User: How does a nanobody grip a surface crowded with carboxylates and exposed loop backbone, with only small nonpolar patches? The site is on the hypersensitive response-inducing protein from Colletotrichum.

Target: MHFTTATAGLLALAATASATSVVGTIKLFYDPASNCTGTPVPFEGTGKSLDVPSDYLNQCQLVPPAVDNHTYERFSATGLIPRFSFELYTDADCQDLATNASNVCVSDVVSYIARLA

Starting nanobody: EVQLVESGGGLVQPGRSLTLSCAASGFTSEVRHMGWYRQAPGKQRELVAAIITTRTKYADSVKGRFTISRDNAKNSIYLQMNSLRPEDTALYYCAKLRPLRSLFVSESDVRYWGQGTQVTVSS

This is the structural model for those sequences.
């Protein structure tokens, strides 16, 4: 019969792990004739891929402005898994839907909402 | 190649109506941010009407007389011009605007211009 009381001064470093997960990606293309194929890359001057965090679920978000006198002209989105989806809107208040389908290439997107089914 | 092709201009008497059409081609999906501009001789080109999805803006001089509309299936916009006046005489341009967040529209927001269609209002 042996009791070992180890008083370990355990410093619990409470790293508050906020699990911010990517729920999907919006592809933002500069070319107005783009079919949204491939992955847009800023340093190649083709556009940007915007990873959308889970914090944005069910919230109307604005597409961020482009830099360097560019304009994003073509848009598509897809969820990381099929349960995530995106609504792409042509107004700033998420009222006028362009598409809610995955990987559909559309113009004039200004706002979006990420959804979980 | 992106093209904007206006049609429907002509010579009309004051008080009559015209409808302008603009067909957009070379876009691979519907476009929702478009407008009409006009330039009278010796004047700066000015916005007549803009359509940003379903929201519309008109120049004060045409409000109540002109109506902008869009047919998504044809990727086209229209300008119905009623109660035409001699001061409406101008070259009318269709424009594709960059994606816009509001109805604050300027000429610097135009991405593509049409070649224009002449409207002349005189007796």
């Amino acid at each position: 019969m042996h009791f070992t009381t180890a008083t370990a001064g355990l410093l619990a470093l409470a790293a508050t792990a906020s699990a911010t997960s990517v729920v999907g990606t919006i592809k933002l293309f500069y070319d107005p004739a783009s079919n949204c194929t491939g992955t847009p890359v800023p340093f190649e001057g083709t556009g940007k891929s915007l990873d959308v965090p889970s914090d944005y679920l069910n919230q109307c978000q604005l597409v961020p402005p482009a830099v360097d006198n560019h304009t994003y002209e073509r848009f598509s989105a897809t969820g990381l898994i099929p349960r995530f989806s995106f609504e792409l809107y042509t107004d700033a208040d998420c009222q006028d839907l362009a598409t809610n389908a995955s990987n559909v290439c559309v113009s004039d997107v200004v706002s979006y909402i990420a959804r979980l089914a | 190649e992106v093209q904007l092709v206006e049609s429907g201009g002509g010579l009309v008497q004051p008080g009559r109506s015209l409808t302008l059409s603009c067909a957009a081609s070379g876009f691979t999906s519907e476009v929702r941010h478009m407008g009409w501009y006009r330039q009278a001789p010796g004047k700066q080109r000015e916005l007549v009407a803009a359509i940003i999805t379903t929201r519309t803006k008109y120049a004060d001089s045409v409000k109540g007389r002109f109506t902008i509309s869009r047919d998504n299936a044809k990727n086209s916009i229209y300008l119905q011009m009623n109660s035409l006046r001699p001061e409406d005489t101008a070259l009318y341009y269709c424009a594709k605007l960059r994606p816009l967040r509001s109805l604050f529209v300027s000429e610097s927001d135009v991405r593509y211009w049409g070649q224009g269609t002449q409207v002349t209002v005189s007796s």

Expert: It has to replace the water around those groups with complementary charges and hydrogen bonds. At the start, binder Lys96 and Arg111 pair with target Asp108 and Glu73, respectively, numbering sequentially along each chain. All structures and binding changes here are computed, and none is confirmed by measurement.

User: What does T54L/Y112T do?

Expert: Binder Thr54 in CDR2 grazes target Asp96, and Tyr112 in CDR3 grazes target Pro32. The mutant underperforms the start in silico. No reliable pose emerges to explain why, and the start remains the template.

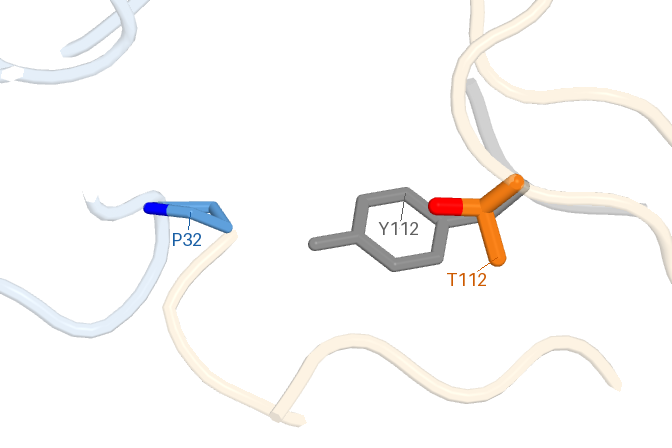
Y112T near target Pro32, with the old side chain gray, the new one orange and the target blue. The close-ups each come from a single predicted structure, whose polar contacts are dashed; the text follows the consensus of the predictions, so the two can differ.

User: And T53G/R101Y?

Expert: In CDR2, Thr53 hydrogen-bonds to target Thr90 and rests against it and Asp96. In CDR3, Arg101 bonds to the target's Val63 backbone and lies against Val110. The pair gives a predicted gain and becomes the template. Tyr101 keeps both contacts, while Gly53 loses the hydrogen bonds. The ring may suit the valine patch, or glycine may relieve crowding.

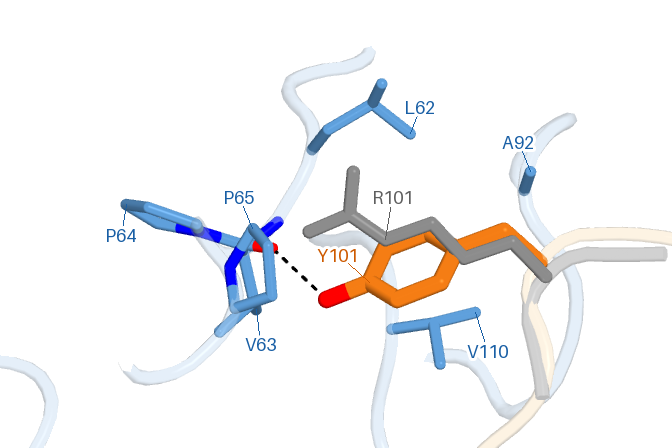
R101Y beside target Val63, Pro65 and Val110.

User: How about R55K/Y112L?

Expert: Arg55 in CDR2 forms a salt bridge with target Asp93, and binder Tyr112 skims target Pro32 and Glu73. This mutant outperforms the template in silico, so both substitutions carry forward. Lys55 preserves the bridge, Leu112 makes no lasting contact, and binder Arg111 gains a hydrogen bond to target Thr71. That bond may help, though neither substitution can take sole credit.

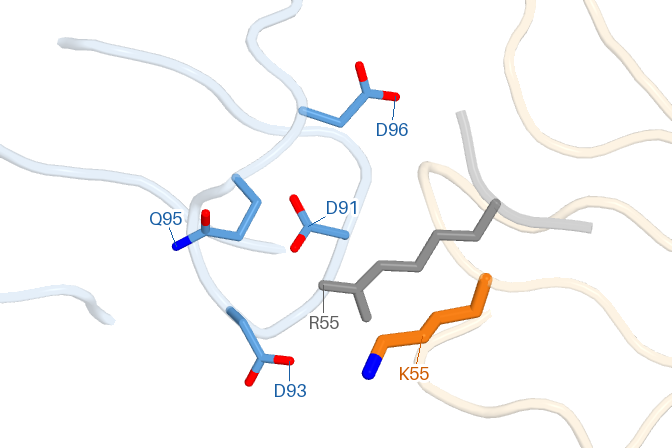
R55K among target Asp91, Asp93 and Asp96.

User: What happens with H33N/L112Y?

Expert: His33 in CDR1 hydrogen-bonds to the target's Thr90 backbone and sits against Asp108, which its own backbone also bonds to. Binder Leu112 has no steady partner. The predicted loss is large, with no dependable pose. Asparagine may be too short to replace histidine, but the change at 112 could contribute.

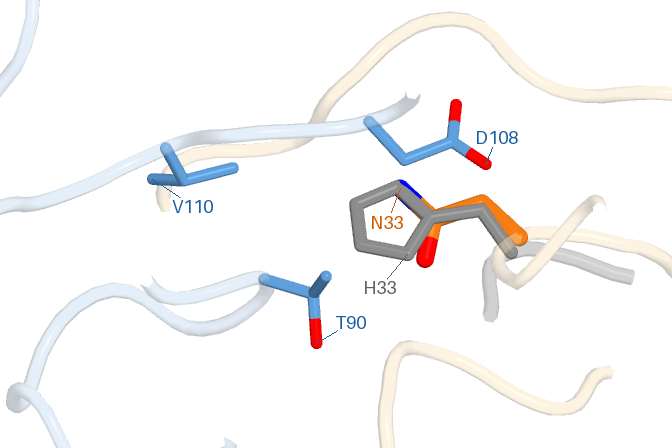
H33N near target Thr90, Asp108 and Val110.

User: What about G53Y/T54Y?

Expert: Binder Gly53 brushes target Thr90 and Asp96, and binder Thr54 leans on that aspartate. The mutant badly underperforms the template in silico. Its placement is uncertain, but adjacent aromatic rings plausibly overcrowd this part of CDR2.

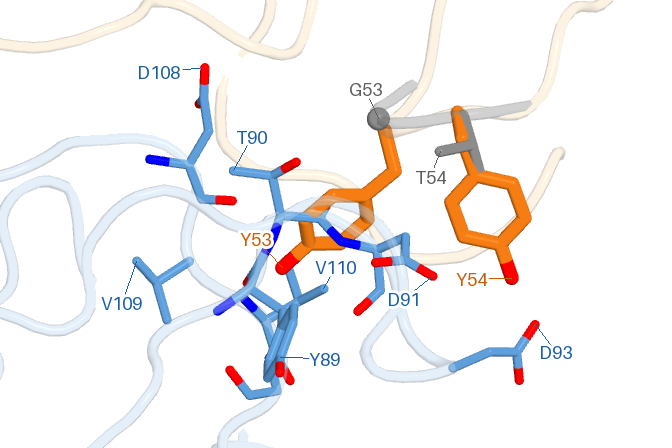
G53Y/T54Y laid onto the template's pose, near target Tyr89, Thr90 and Asp91.

User: And L100N?

Expert: Leu100 in CDR3 only just reaches target Val110. A large predicted loss follows, without a trustworthy pose. So faint a contact does not explain it; perhaps leucine supports the loop's shape.

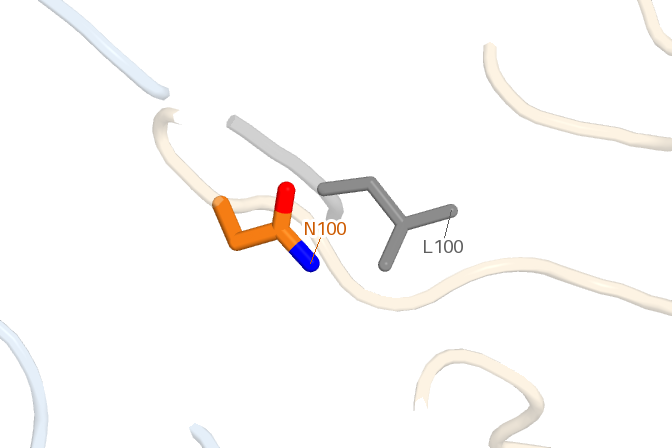
L100N, with no target residue close enough to draw.

User: How does S29N/R32T fare?

Expert: In CDR1, Ser29 hydrogen-bonds to target Arg74 and the Ser107 backbone. Binder Arg32 pairs with target Asp96, rests on Thr90, bonds to the target's Leu97 backbone and uses its own backbone to hold Asp108. The mutant falls far below the template in silico. No clear pose results, but threonine lacks arginine's charge and reach, a likely part of the cost.

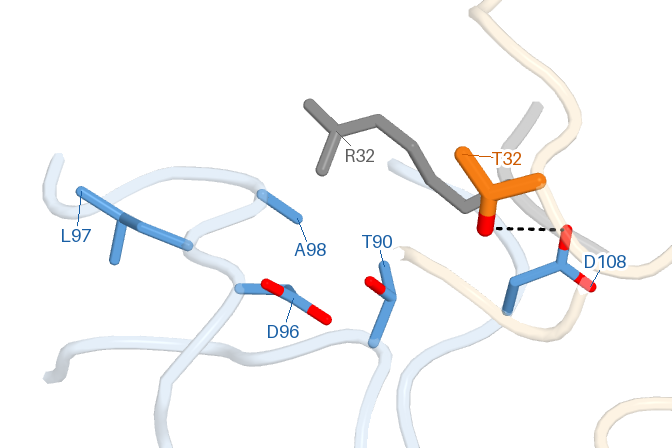
R32T beside target Thr90, Asp96, Leu97 and Asp108.

User: What does H33N do alone?

Expert: Binder His33 spans target Thr90 and Asp108. Replacing it is enough for a large predicted loss. The pose is unresolved, but an amide apparently cannot reproduce the ring's combination of packing and hydrogen bonding.

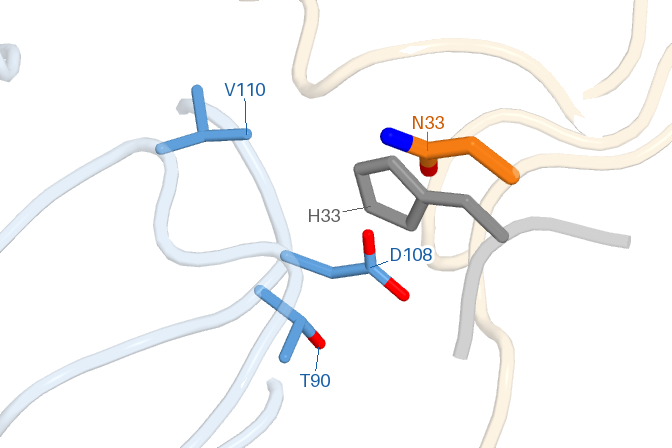
H33N with target Thr90, Asp108 and Val110.

User: And R111N?

Expert: Arg111 in CDR3 forms a salt bridge with target Glu73 and a hydrogen bond with Thr71. This mutant underperforms heavily in silico and cannot be placed reliably. A short, neutral side chain would forfeit the ion pair and probably the reach.

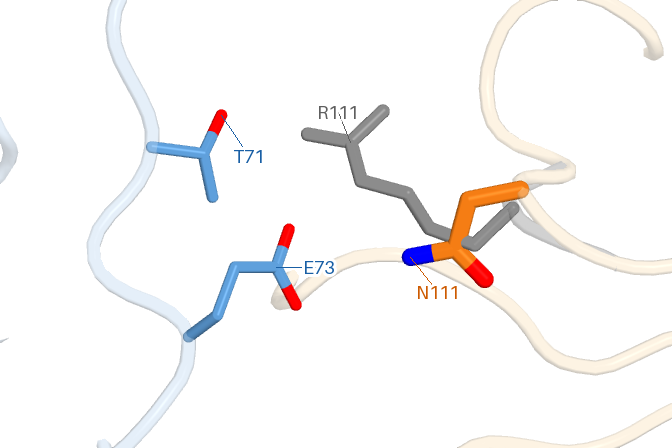
R111N laid onto the template's pose, near target Thr71 and Glu73.

User: What comes of L97D/R98K?

Expert: In CDR3, Leu97 lightly touches target Asp108, and Arg98 lies against target Thr71. The result is a large predicted loss, with no settled pose. A new carboxylate near Asp108 may be repelled, although the two effects are not separated.

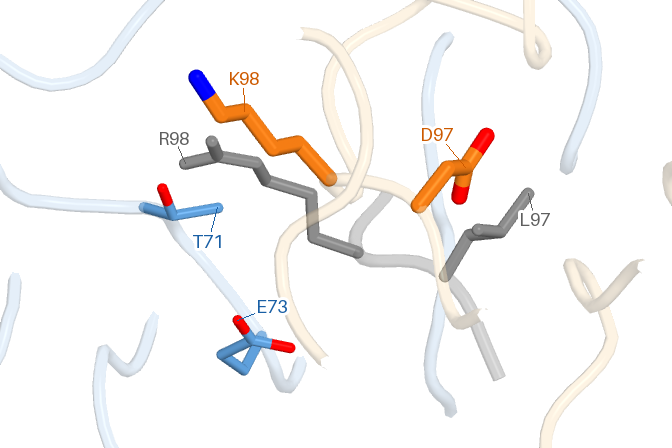
L97D/R98K with target Thr71 and Glu73.

User: And L97H/R111Y?

Expert: Binder Leu97 grazes target Asp108, while binder Arg111 holds target Thr71 and Glu73. In silico, the mutant underperforms by a wide margin. His97 keeps the faint contact, and Tyr111 settles against target Pro32 and Glu73 without arginine's polar bonds. Packing seems a poor substitute for charge here, though His97 may share the cost.

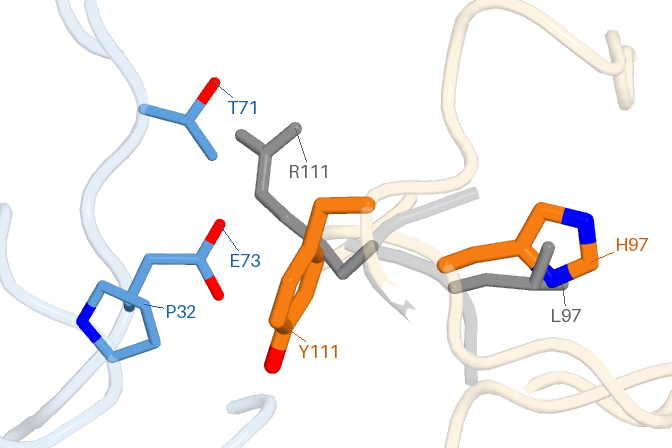
L97H/R111Y with target Pro32, Thr71 and Glu73.

User: What about H33D?

Expert: Binder His33 links the target's Thr90 backbone to Asp108. Aspartate brings a large predicted loss and no credible pose. It removes the ring and probably sets one negative charge against another.

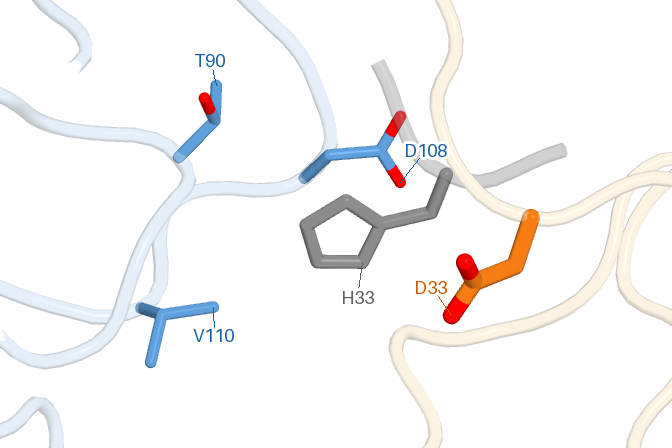
H33D near target Thr90, Asp108 and Val110.

User: And T54G?

Expert: Binder Thr54 presses against target Asp96. The mutant strongly outperforms the template in silico and replaces it. Gly54 barely reaches Asp96, binder Pro99 gains packing against target Glu73, and binder Arg70 loses a salt bridge to Asp96. Removing the side chain may let the nanobody seat better, consistent with the losses in mutants carrying leucine or tyrosine here.

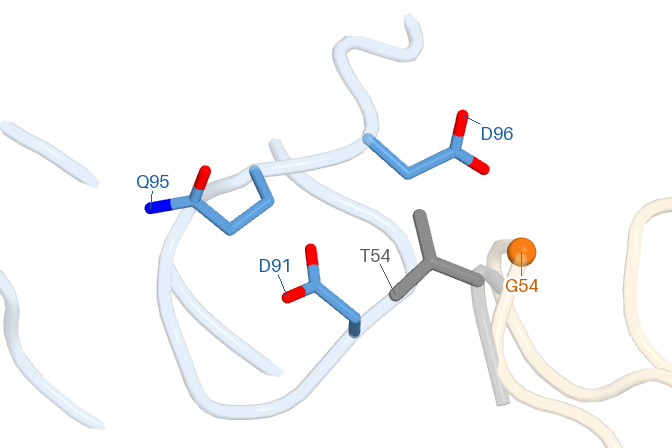
T54G beside target Asp91, Gln95 and Asp96.

User: How does H33I/K55Y compare?

Expert: Binder His33 still engages target Thr90 and Asp108, and binder Lys55 now bridges target Asp91 and Asp93. The predicted loss against the new template is large, and the pose is uncertain. Isoleucine's side chain cannot hydrogen-bond and tyrosine has no positive charge, so either could be responsible.

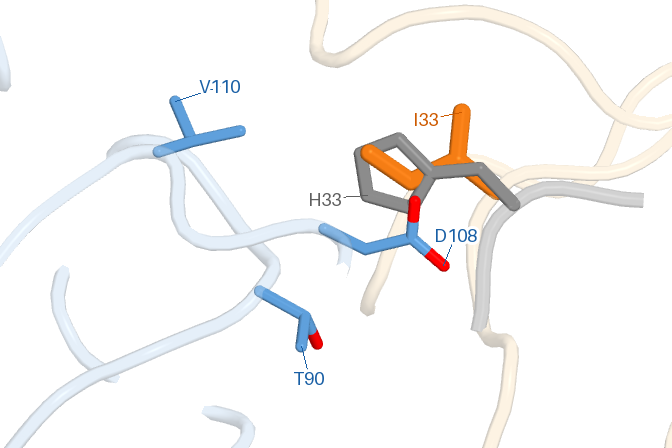
H33I near target Thr90, Asp108 and Val110.

User: What does R98K/Y101N do?

Expert: Binder Arg98 rests on target Thr71. Binder Tyr101 covers target Val63, Pro65 and Val110 and bonds to the Val63 backbone. The mutant underperforms in silico. Lys98 keeps its contact, while Asn101 retains only Val110, which points to the missing ring as the likelier cause.

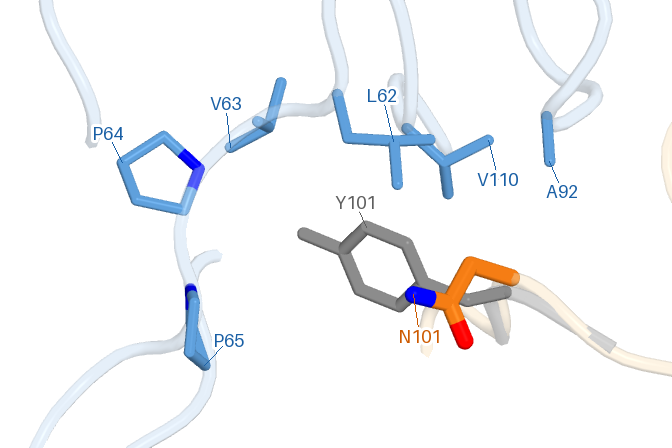
Y101N beside target Val63, Pro65 and Val110.

User: And G53S/Y101G?

Expert: Binder Gly53 skims target Thr90, Asp91 and Asp96, while binder Tyr101 occupies the nonpolar patch. A large predicted loss results. Ser53 adds hydrogen bonds to Thr90 and Asp96, but Gly101 merely brushes target Ala92 and Val110. Binder Arg32 also loses its bridge to Asp96, and binder Pro99 its packing on target Glu73. The new bonds apparently cannot offset these losses, and serine might itself displace Arg32.

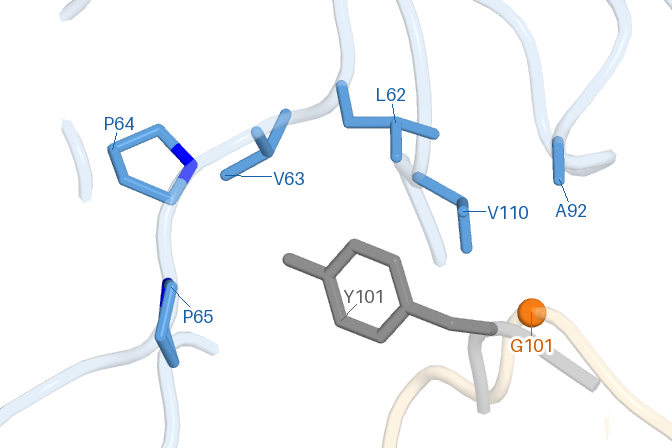
Y101G beside target Val63, Ala92 and Val110.

User: Which design ranks highest overall?

Expert: The one carrying T53G/T54G/R55K/R101Y/Y112L. It far outperforms the start in silico, and its interface is modelled with confidence.

Its sequence: EVQLVESGGGLVQPGRSLTLSCAASGFTSEVRHMGWYRQAPGKQRELVAAIIGGKTKYADSVKGRFTISRDNAKNSIYLQMNSLRPEDTALYYCAKLRPLYSLFVSESDVRLWGQGTQVTVSS

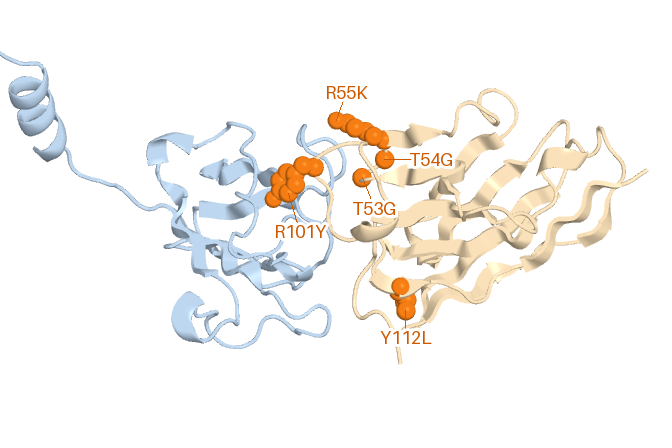
The whole complex, with the target pale blue, the binder pale orange and side chains that differ from the start as orange spheres.

User: So what does this target want from a binder?

Expert: The predictions favor positive side chains facing its carboxylates. From binder to target, Arg32 meets Asp96, Lys55 meets Asp91 and Asp93, Lys96 meets Asp108, and Arg111 meets Glu73. Of these, only Arg111 is tested by a single substitution.

They also favor histidine at binder position 33, between target Thr90 and Asp108, and tyrosine at 101, which covers the valine and proline patch while bonding to backbone. The binder's small polar Thr28 and Ser29 hold target Arg74. Glycine is preferred at binder position 54 and, less certainly, at 53, and Leu100 is worth keeping despite its scant contact.

The models argue against bulk at binder positions 53 and 54, acidic residues near target Asp108, small side chains at 101, and replacing His33 or Arg111.